Engineer: This site on a DUF1064 domain-containing protein from Pseudomonadota mixes methionines and valines with acidic and basic side chains. How does a nanobody cover the greasy parts while satisfying the charges beside them?

The target is: MAGFSRNSVEGKAASGRLALGRLKTGERNKTEQQYEAMLEDMRIAGDVLWYRFEGVKLRLADNTFYTPDFAVMLATGLMEMHEVKGFWQDDARVKIKVAAELYPFRFIAAVPRKKKDGGGWHVEVFE

The starting nanobody is: QVQLQESGGGLVQPGGSLRLSCAASGTSISTSVLGWYRQAPGKERELVASIGRDGATKYAESVEGRFTISRDNVKNTLYLQMNSLKPEDTAMYYCRDYYANSWGQGTQVTVSS

A model of the two together, with the target as the first chain:
Amino acid sequence: MAGFSRNSVEGKAASGRLALGRLKTGERNKTEQQYEAMLEDMRIAGDVLWYRFEGVKLRLADNTFYTPDFAVMLATGLMEMHEVKGFWQDDARVKIKVAAELYPFRFIAAVPRKKKDGGGWHVEVFE
Amino acid sequence: QVQLQESGGGLVQPGGSLRLSCAASGTSISTSVLGWYRQAPGKERELVASIGRDGATKYAESVEGRFTISRDNVKNTLYLQMNSLKPEDTAMYYCRDYYANSWGQGTQVTVSS
């Protein structure tokens, strides 16, 4: 009965993305993992030069900080801060708007589209 | 439903021109990153050209100076103008919308004398 080979993969099965060989630092939800896979495709294609999950922490005021989900450098050298949202809360949108006024980066939010609506991402740009 | 539909492929003589179109429905291309890829028989799919949401473009070295990617946000359509075509450009051409996580079905380009 016990033909299950558990010992062969226990040290290797760190995430559901074993075919890609990436390891997650800290906890990413599934939506962020899917978004990161898209960023990696764009990096391989050359549309993205660099990205980092939670790679930048921005000060908005004394004791008030905002860490976008991804810092992303486009092929042009433009830095964008990407927020991946399954659900909006009022304070999150406020922080993004404040950050967009304080910093010279482009801020975008990406919300997953439901499968019945075609999948992919709905994108909002904060200028 | 997100759909990407390519058109404009065909048979053309070396030195000729074609314009490929990729009409998008169910999503706006204006905030996305878009690309044209191609795949010749027995080869891996390769990026030909891409265009970012700010209009910045990138080209494979083999097509630079001959191909031009562009988009029309009003018509929600991506284009690839292909000039000075060579037999090496023969392939199935696909459009991609990264944020829609979508590919078109492909359109065949054949360059033969």
């Amino acid at each position: 009965m016990a033909g299950f080979s558990r010992n062969s993969v226990e040290g290797k099965a760190a995430s559901g993305r074993l075919a890609l060989g990436r390891l997650k630092t800290g906890e990413r939800n599934k939506t962020e993992q899917q978004y990161e896979a898209m960023l990696e495709d764009m990096r391989i294609a050359g549309d993205v030069l660099w990205y980092r999950f939670e790679g930048v922490k921005l000060r908005l005021a004394d004791n008030t900080f905002y860490t976008p989900d991804f810092a992303v450098m486009l092929a042009t050298g433009l830095m964008e801060m990407h927020e991946v949202k399954g659900f909006w809360q009022d304070d999150a949108r406020v922080k993004i708007k404040v950050a967009a006024e304080l910093y010279p980066f482009r801020f975008i939010a990406a919300v997953p589209r439901k499968k019945k609506d075609g999948g992919g991402w709905h994108v909002e740009v904060f200028e | 439903q997100v759909q990407l539909q390519e058109s404009g492929g065909g048979l053309v003589q070396p030195g000729g021109s074609l314009r490929l179109s990729c009409a998008a429905s169910g999503t706006s291309i204006s905030t996305s990153v878009l690309g044209w890829y191609r795949q010749a028989p027995g080869k891996e799919r390769e990026l030909v050209a891409s265009i970012g949401r700010d209009g910045a473009t990138k080209y494979a070295e083999s097509v630079e100076g001959r191909f031009t990617i562009s988009r029309d946000n009003v018509k929600n359509t991506l284009y690839l103008q292909m000039n000075s075509l060579k037999p090496e450009d023969t392939a199935m051409y696909y459009c991609r919308d990264y944020y829609a996580n979508s590919w078109g079905q492909g359109t065949q380009v054949t360059v033969s004398s």

Analyst: Every structure and binding outcome here is a computed prediction, with nothing measured in an assay. Numbering runs sequentially along each chain and follows no antibody scheme. All replacements are in the binder, and each trial is built on and compared with the best design so far.

Engineer: Would Thr31→Phe/Ser50→Arg make a stronger or weaker binder?

Analyst: Much weaker, by prediction. Thr31 in the binder's CDR1 loop rests on target Val123, and Ser50 in CDR2 hydrogen-bonds to target Asp47. The variant has no reliably modelled position on the target. Added bulk may be responsible, but neither replacement can be singled out.

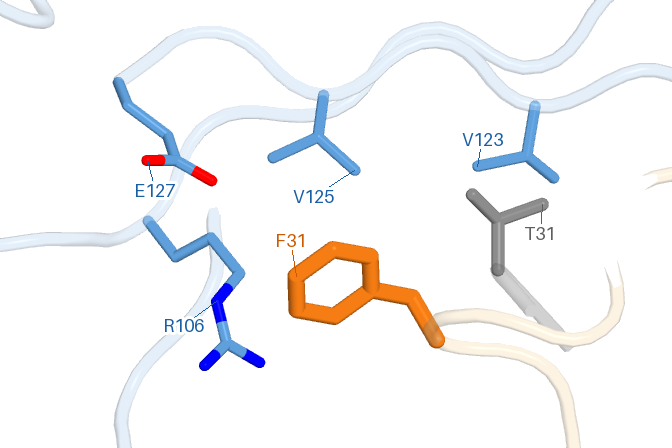
Thr31→Phe near target Val123 and Val125, with the old side chain gray, the new one orange and target residues blue. Dashes in these pictures mark polar contacts in a single prediction; a bond that most other predictions lack is treated as absent in the text.

Engineer: Does Arg53→Asn/Tyr98→Leu improve binding?

Analyst: No, a large predicted regression. Arg53 in CDR2 forms a salt bridge with target Glu80, while Tyr98 in CDR3 lies against target Met38, Asp41 and Met42 and hydrogen-bonds to Asp47. With both replaced, the complex is too uncertain to show which change matters.

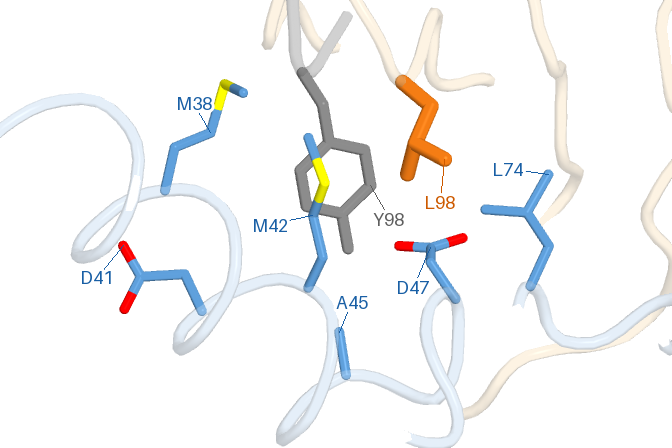
Tyr98→Leu near target Met38, Asp41, Met42 and Asp47.

Engineer: Does Tyr99→Ser gain or lose affinity?

Analyst: It is predicted to lose a great deal. Tyr99 in CDR3 nestles among target Tyr35, Met38, Met42, Ile108, Trp121 and Val123, hydrogen-bonding to Tyr35. Serine yields no trustworthy arrangement, probably because it cannot cover this hydrophobic patch.

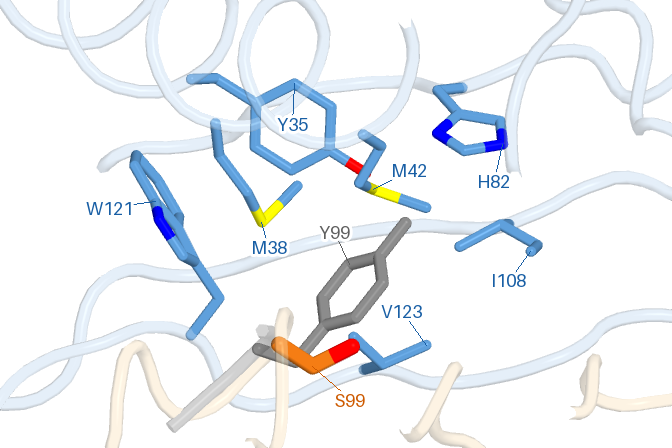
Tyr99→Ser among target Tyr35, Met38, Met42 and Trp121.

Engineer: Is Tyr99→Asn tighter or looser?

Analyst: Looser, as modelled. Asparagine keeps the backbone-to-backbone hydrogen bond with target Trp121 and touches Val123, but gives up the ring's other contacts. The backbone bond apparently cannot make up for them.

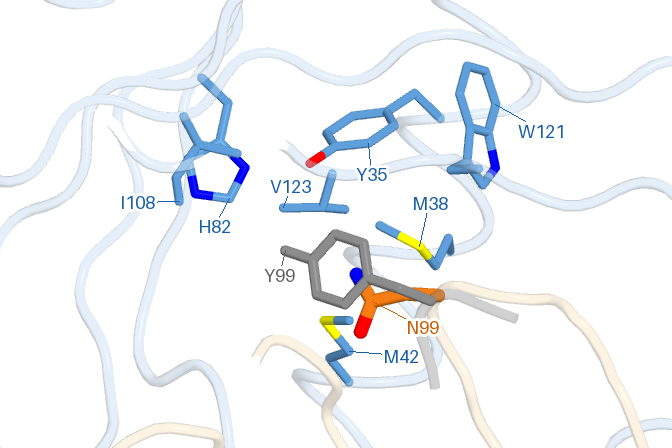
Tyr99→Asn among target Tyr35, Trp121 and Val123.

Engineer: Would you call Arg53→Phe stronger or weaker?

Analyst: Weaker, in the prediction. Arginine pairs with target Glu80, though it also sits near the like charge of target Arg106. Phenylalanine leans on Arg106 without that salt bridge. Binder Thr31 also loses target Val123, and binder Tyr99 loses target Tyr35, so the cost may be distributed.

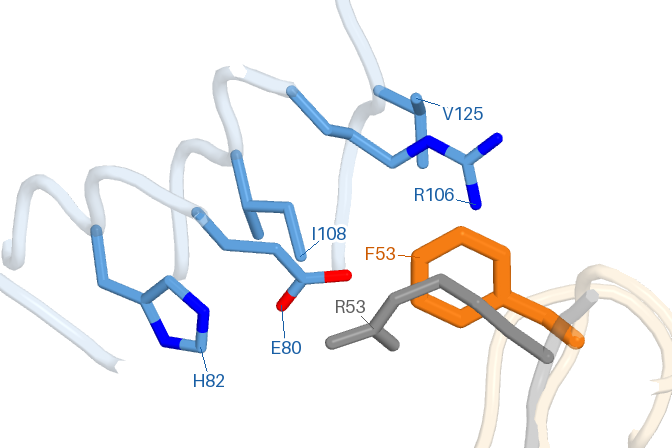
Arg53→Phe near target Glu80 and Arg106.

Engineer: Is Ala56→Leu/Asn101→Asp an improvement?

Analyst: Yes, a large predicted improvement, and both replacements carry forward. In CDR2, Ala56 touches only target Thr76, whereas leucine reaches Ala75 too. Position 101 in CDR3 only grazes target Gly120, before and after. Elsewhere, binder Val2 gains contact with target Arg113, and binder Tyr99 loses its hydrogen bond to target Tyr35. Leucine's wider coverage is a plausible contributor, but this trial cannot divide the credit.

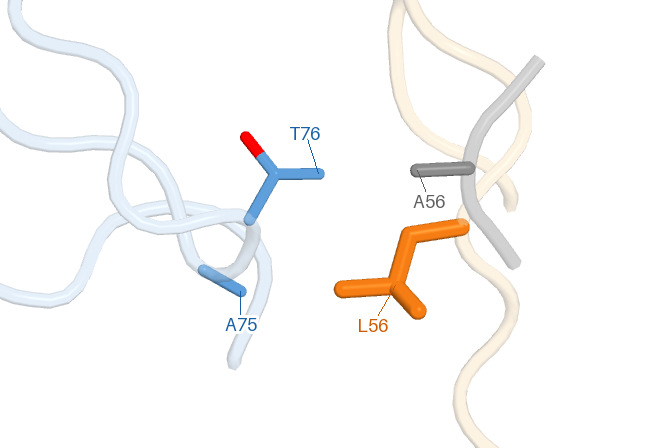
Ala56→Leu beside target Ala75 and Thr76.

Engineer: From there, does Leu56→Ser/Asp101→Tyr gain or lose affinity?

Analyst: It loses heavily in predicted affinity. Serine keeps target Thr76 but releases Ala75. Tyrosine adds contacts with target Met38 and Gly120 and a hydrogen bond to Trp121, while other contacts come and go. New contacts evidently do not guarantee a gain, though either replacement could be responsible.

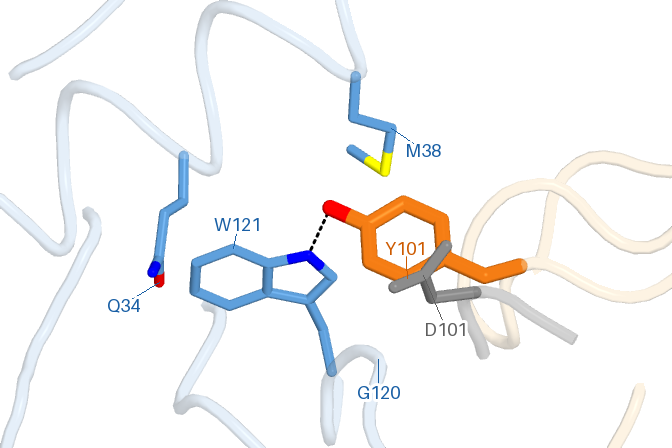
Asp101→Tyr near target Met38, Gly120 and Trp121.

Engineer: Is Arg53→Asn alone tighter or looser?

Analyst: Far looser, as computed. Asparagine hydrogen-bonds to target Arg106 instead of pairing with Glu80. The nanobody shifts, and its Asp54 loses a salt bridge to target Arg106. Losing two ion pairs probably contributes.

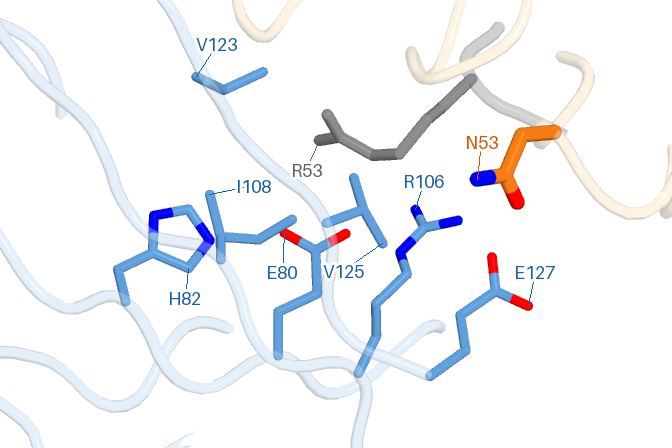
Arg53→Asn near target Glu80, His82 and Arg106.

Engineer: Would Asp54→Asn/Tyr98→Met be stronger or weaker?

Analyst: Much weaker is the prediction. Neutral Asn54 touches target Thr76 in place of the Arg106 salt bridge. Met98 keeps target Asp41 and Met42 and adds Ala45. The binder moves, and its Val2 and Thr27 both let go of target Arg113. The effects of the two replacements cannot be separated.

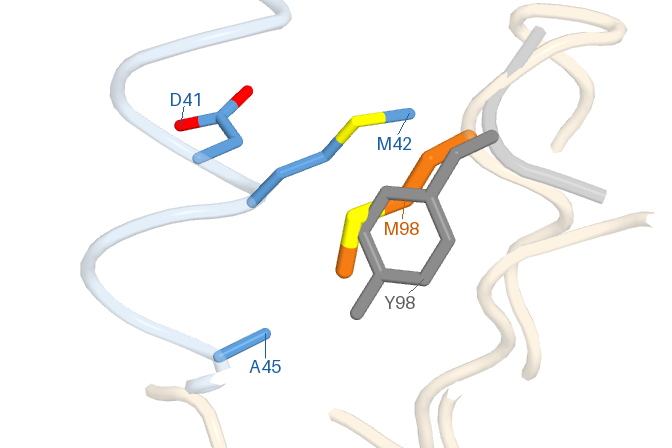
Tyr98→Met beside target Asp41, Met42 and Ala45.

Engineer: Does Thr31→Asn improve binding?

Analyst: Yes, predicted binding improves, making this the best design so far. Like threonine, asparagine lies against target Val123 and Val125, but it adds a hydrogen bond to the Val123 backbone. An amide suits the exposed backbone groups of a strand, which may explain the gain.

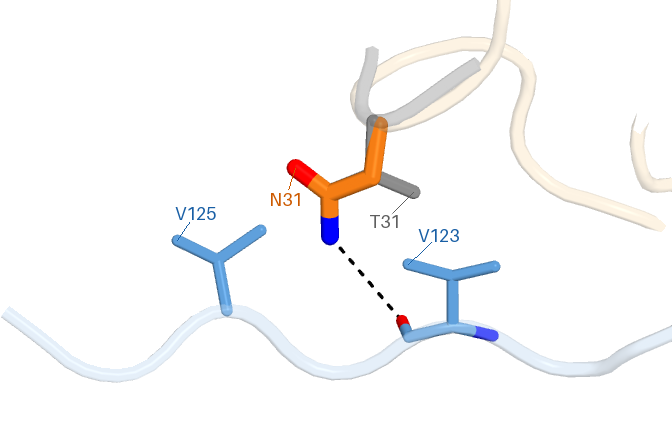
Thr31→Asn beside target Val123 and Val125.

Engineer: Does Lys58→Arg gain or lose affinity?

Analyst: It loses predicted affinity. Lys58 in CDR2 rests on target Gly46. Arginine does too, and adds a hydrogen bond to that residue's backbone, so the contacts do not explain the loss.

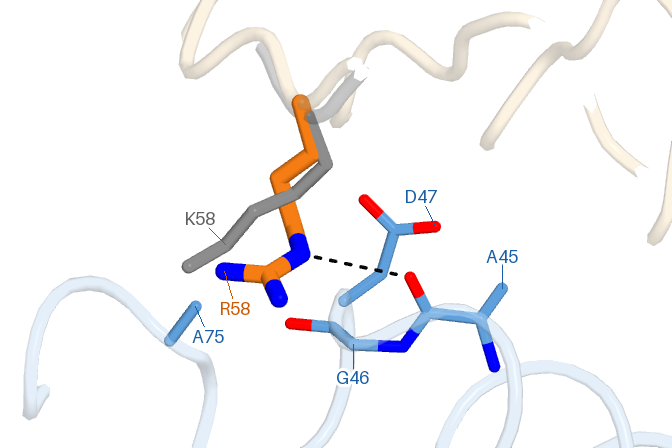
Lys58→Arg near target Gly46 and Asp47.

Engineer: Is Arg53→His tighter or looser?

Analyst: Much looser, as modelled. Histidine touches and hydrogen-bonds to target Arg106, without the Glu80 salt bridge. The binder settles differently: its Tyr99 finds new partners, but its Arg96 loses a salt bridge to target Asp41. The disturbance seems to spread into CDR3.

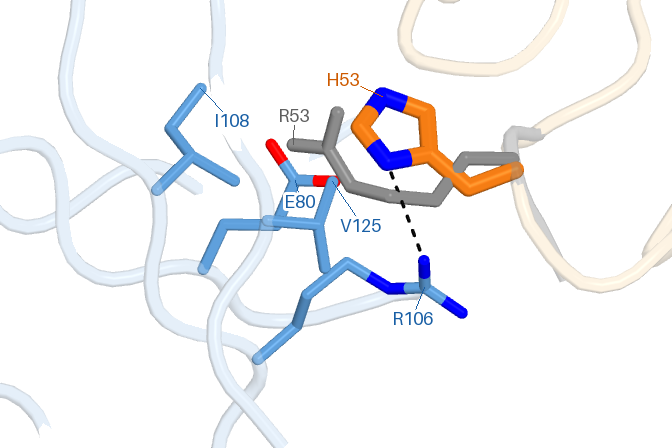
Arg53→His near target Glu80 and Arg106, with the old binder overlaid on the new pose.

Engineer: Would Lys58→Leu bind more strongly or more weakly?

Analyst: More weakly, by prediction. Leucine keeps target Gly46 and adds contact with Asp47. A hydrocarbon may be a poorer neighbor for that acid, but arginine also falls short, so charge alone cannot explain the preference for lysine.

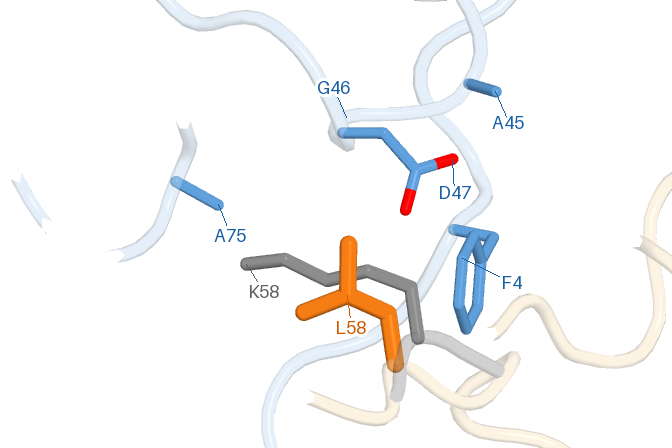
Lys58→Leu near target Gly46 and Asp47.

Engineer: Is Arg53→Lys an improvement?

Analyst: No, a large computed regression. Lysine keeps both the salt bridge to target Glu80 and the proximity to Arg106, leaving the drop unexplained by contacts. Arginine's reach or its flat guanidinium group may matter beyond its charge.

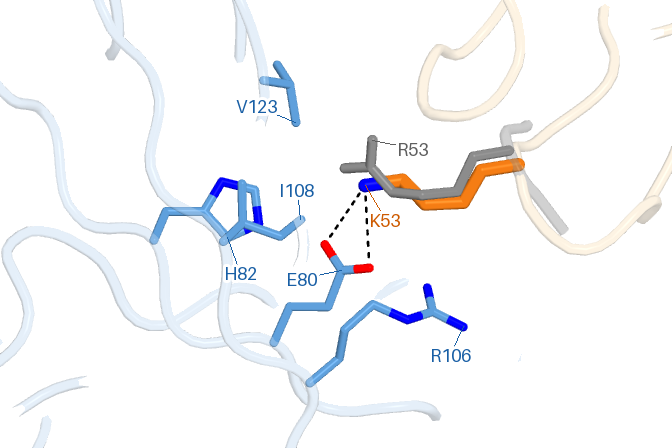
Arg53→Lys near target Glu80 and Arg106.

Engineer: With binder Asn31 now present, does Arg53→Asn gain or lose affinity?

Analyst: Predicted affinity again falls steeply. Asparagine lacks the bridge to target Glu80 and merely brushes Arg106. Binder Asp54 again loses its salt bridge, suggesting that position 53 influences its neighbor, and Asn31 stops packing against target Val123.

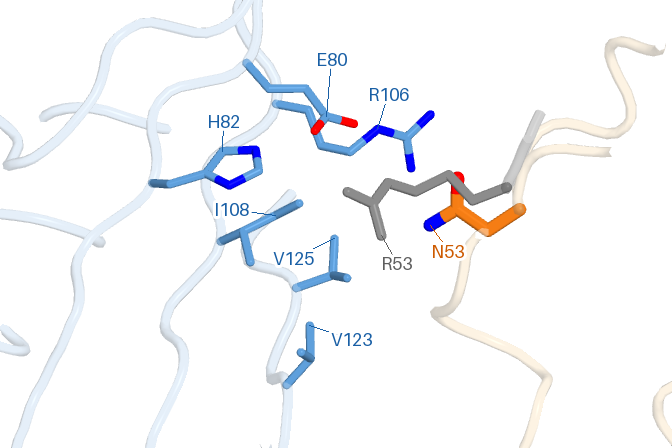
Arg53→Asn near target Glu80, Arg106 and Val123.

Engineer: Is Leu56→Thr tighter or looser?

Analyst: Far looser, in the prediction. Threonine touches target Thr76 but misses Ala75, as alanine and serine do. Although some contacts change elsewhere, binder Asp101 is retained, so leucine itself matters, plausibly by spanning both residues of this target loop.

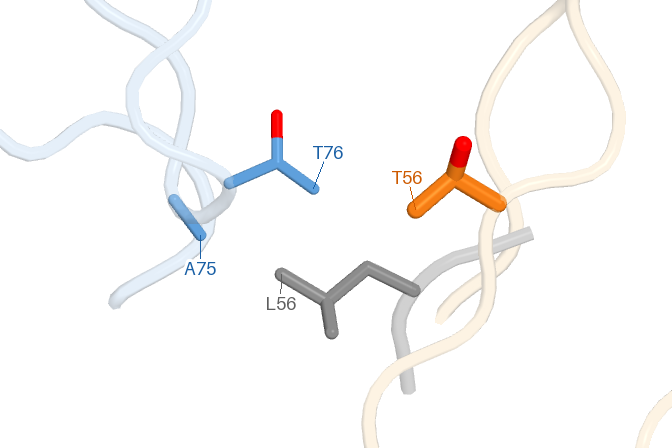
Leu56→Thr beside target Ala75 and Thr76.

Engineer: Would Arg53→Glu be stronger or weaker?

Analyst: Much weaker, as computed. Glutamate lies against target Arg106 but puts a negative charge near Glu80, probably turning attraction into repulsion. Binder Asp54 also loses its salt bridge.

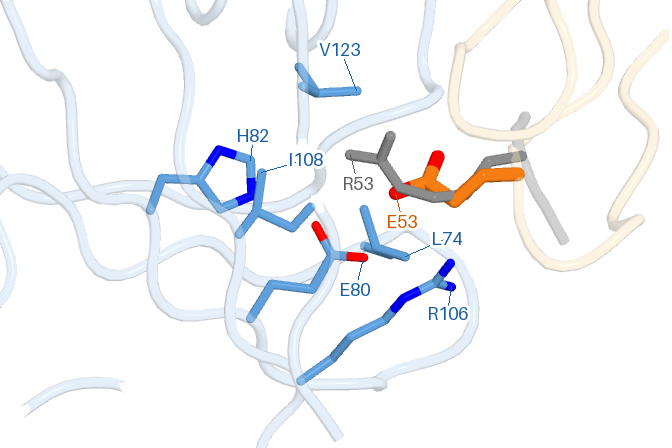
Arg53→Glu near target Glu80 and Arg106.

Engineer: Does Ser50→Ile improve binding?

Analyst: Yes, a predicted improvement, and it is kept. By this stage Ser50 has no hydrogen bond to target Asp47 and only skims Ala45. Isoleucine packs against that helix residue, probably burying its methyl group more fully.

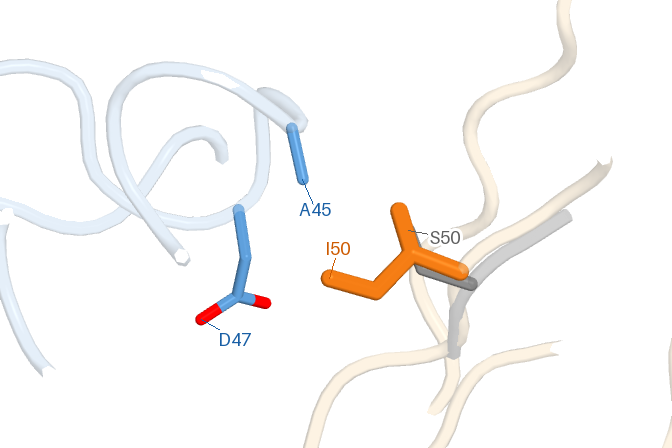
Ser50→Ile beside target Ala45 and Asp47.

Engineer: Does Gly52→Tyr gain or lose affinity?

Analyst: It is expected to lose a great deal. Gly52 in CDR2 makes only glancing contact with target Asp47, and the tyrosine variant cannot be placed with confidence. The ring may lack room, or the loop may need glycine's flexibility.

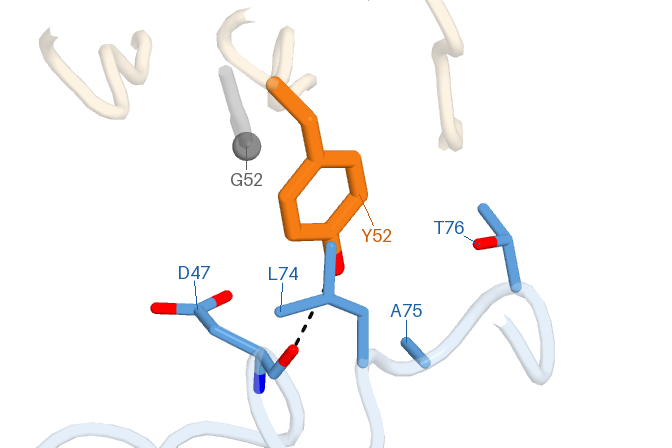
Gly52→Tyr near target Asp47, Leu74, Ala75 and Thr76.

Engineer: Which design is best overall?

Analyst: The one carrying Thr31→Asn/Ser50→Ile/Ala56→Leu/Asn101→Asp. Its predicted binding is far better than the starting design's, and its interface is modelled with confidence.

Its sequence is: QVQLQESGGGLVQPGGSLRLSCAASGTSISNSVLGWYRQAPGKERELVAIIGRDGLTKYAESVEGRFTISRDNVKNTLYLQMNSLKPEDTAMYYCRDYYADSWGQGTQVTVSS

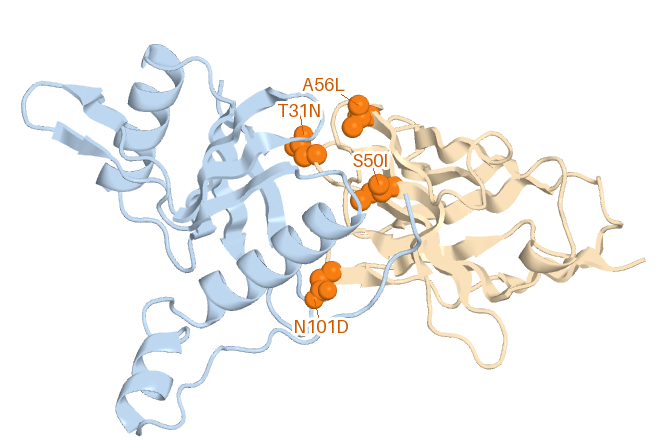
The final complex, with the target pale blue, the binder pale orange and side chains that differ from the start as orange spheres.

Engineer: What does this target want from a binder?

Analyst: The predictions favor tyrosine at binder position 99, covering target Tyr35, Met38, Met42 and Val123. Binder Tyr98 sits alongside, though it is never replaced alone. Around them lie three salt bridges, from binder Arg53, Asp54 and Arg96 to target Glu80, Arg106 and Asp41, respectively. Of those, only Arg53 is tested singly, and it beats every alternative tried, even lysine.

They also favor aliphatic side chains that reach the target's alanines: binder Leu56 on Ala75, and binder Ile50 on Ala45. Lysine is preferred at 58 and asparagine at 31, although the latter's hydrogen bond is absent from the final model, leaving its packing on target Val123 and Val125. The contribution of binder Asp101 remains unresolved.

The predictions argue against small polar residues at 56 or 99, tyrosine at 52, and assuming that side chains of the same charge are interchangeable.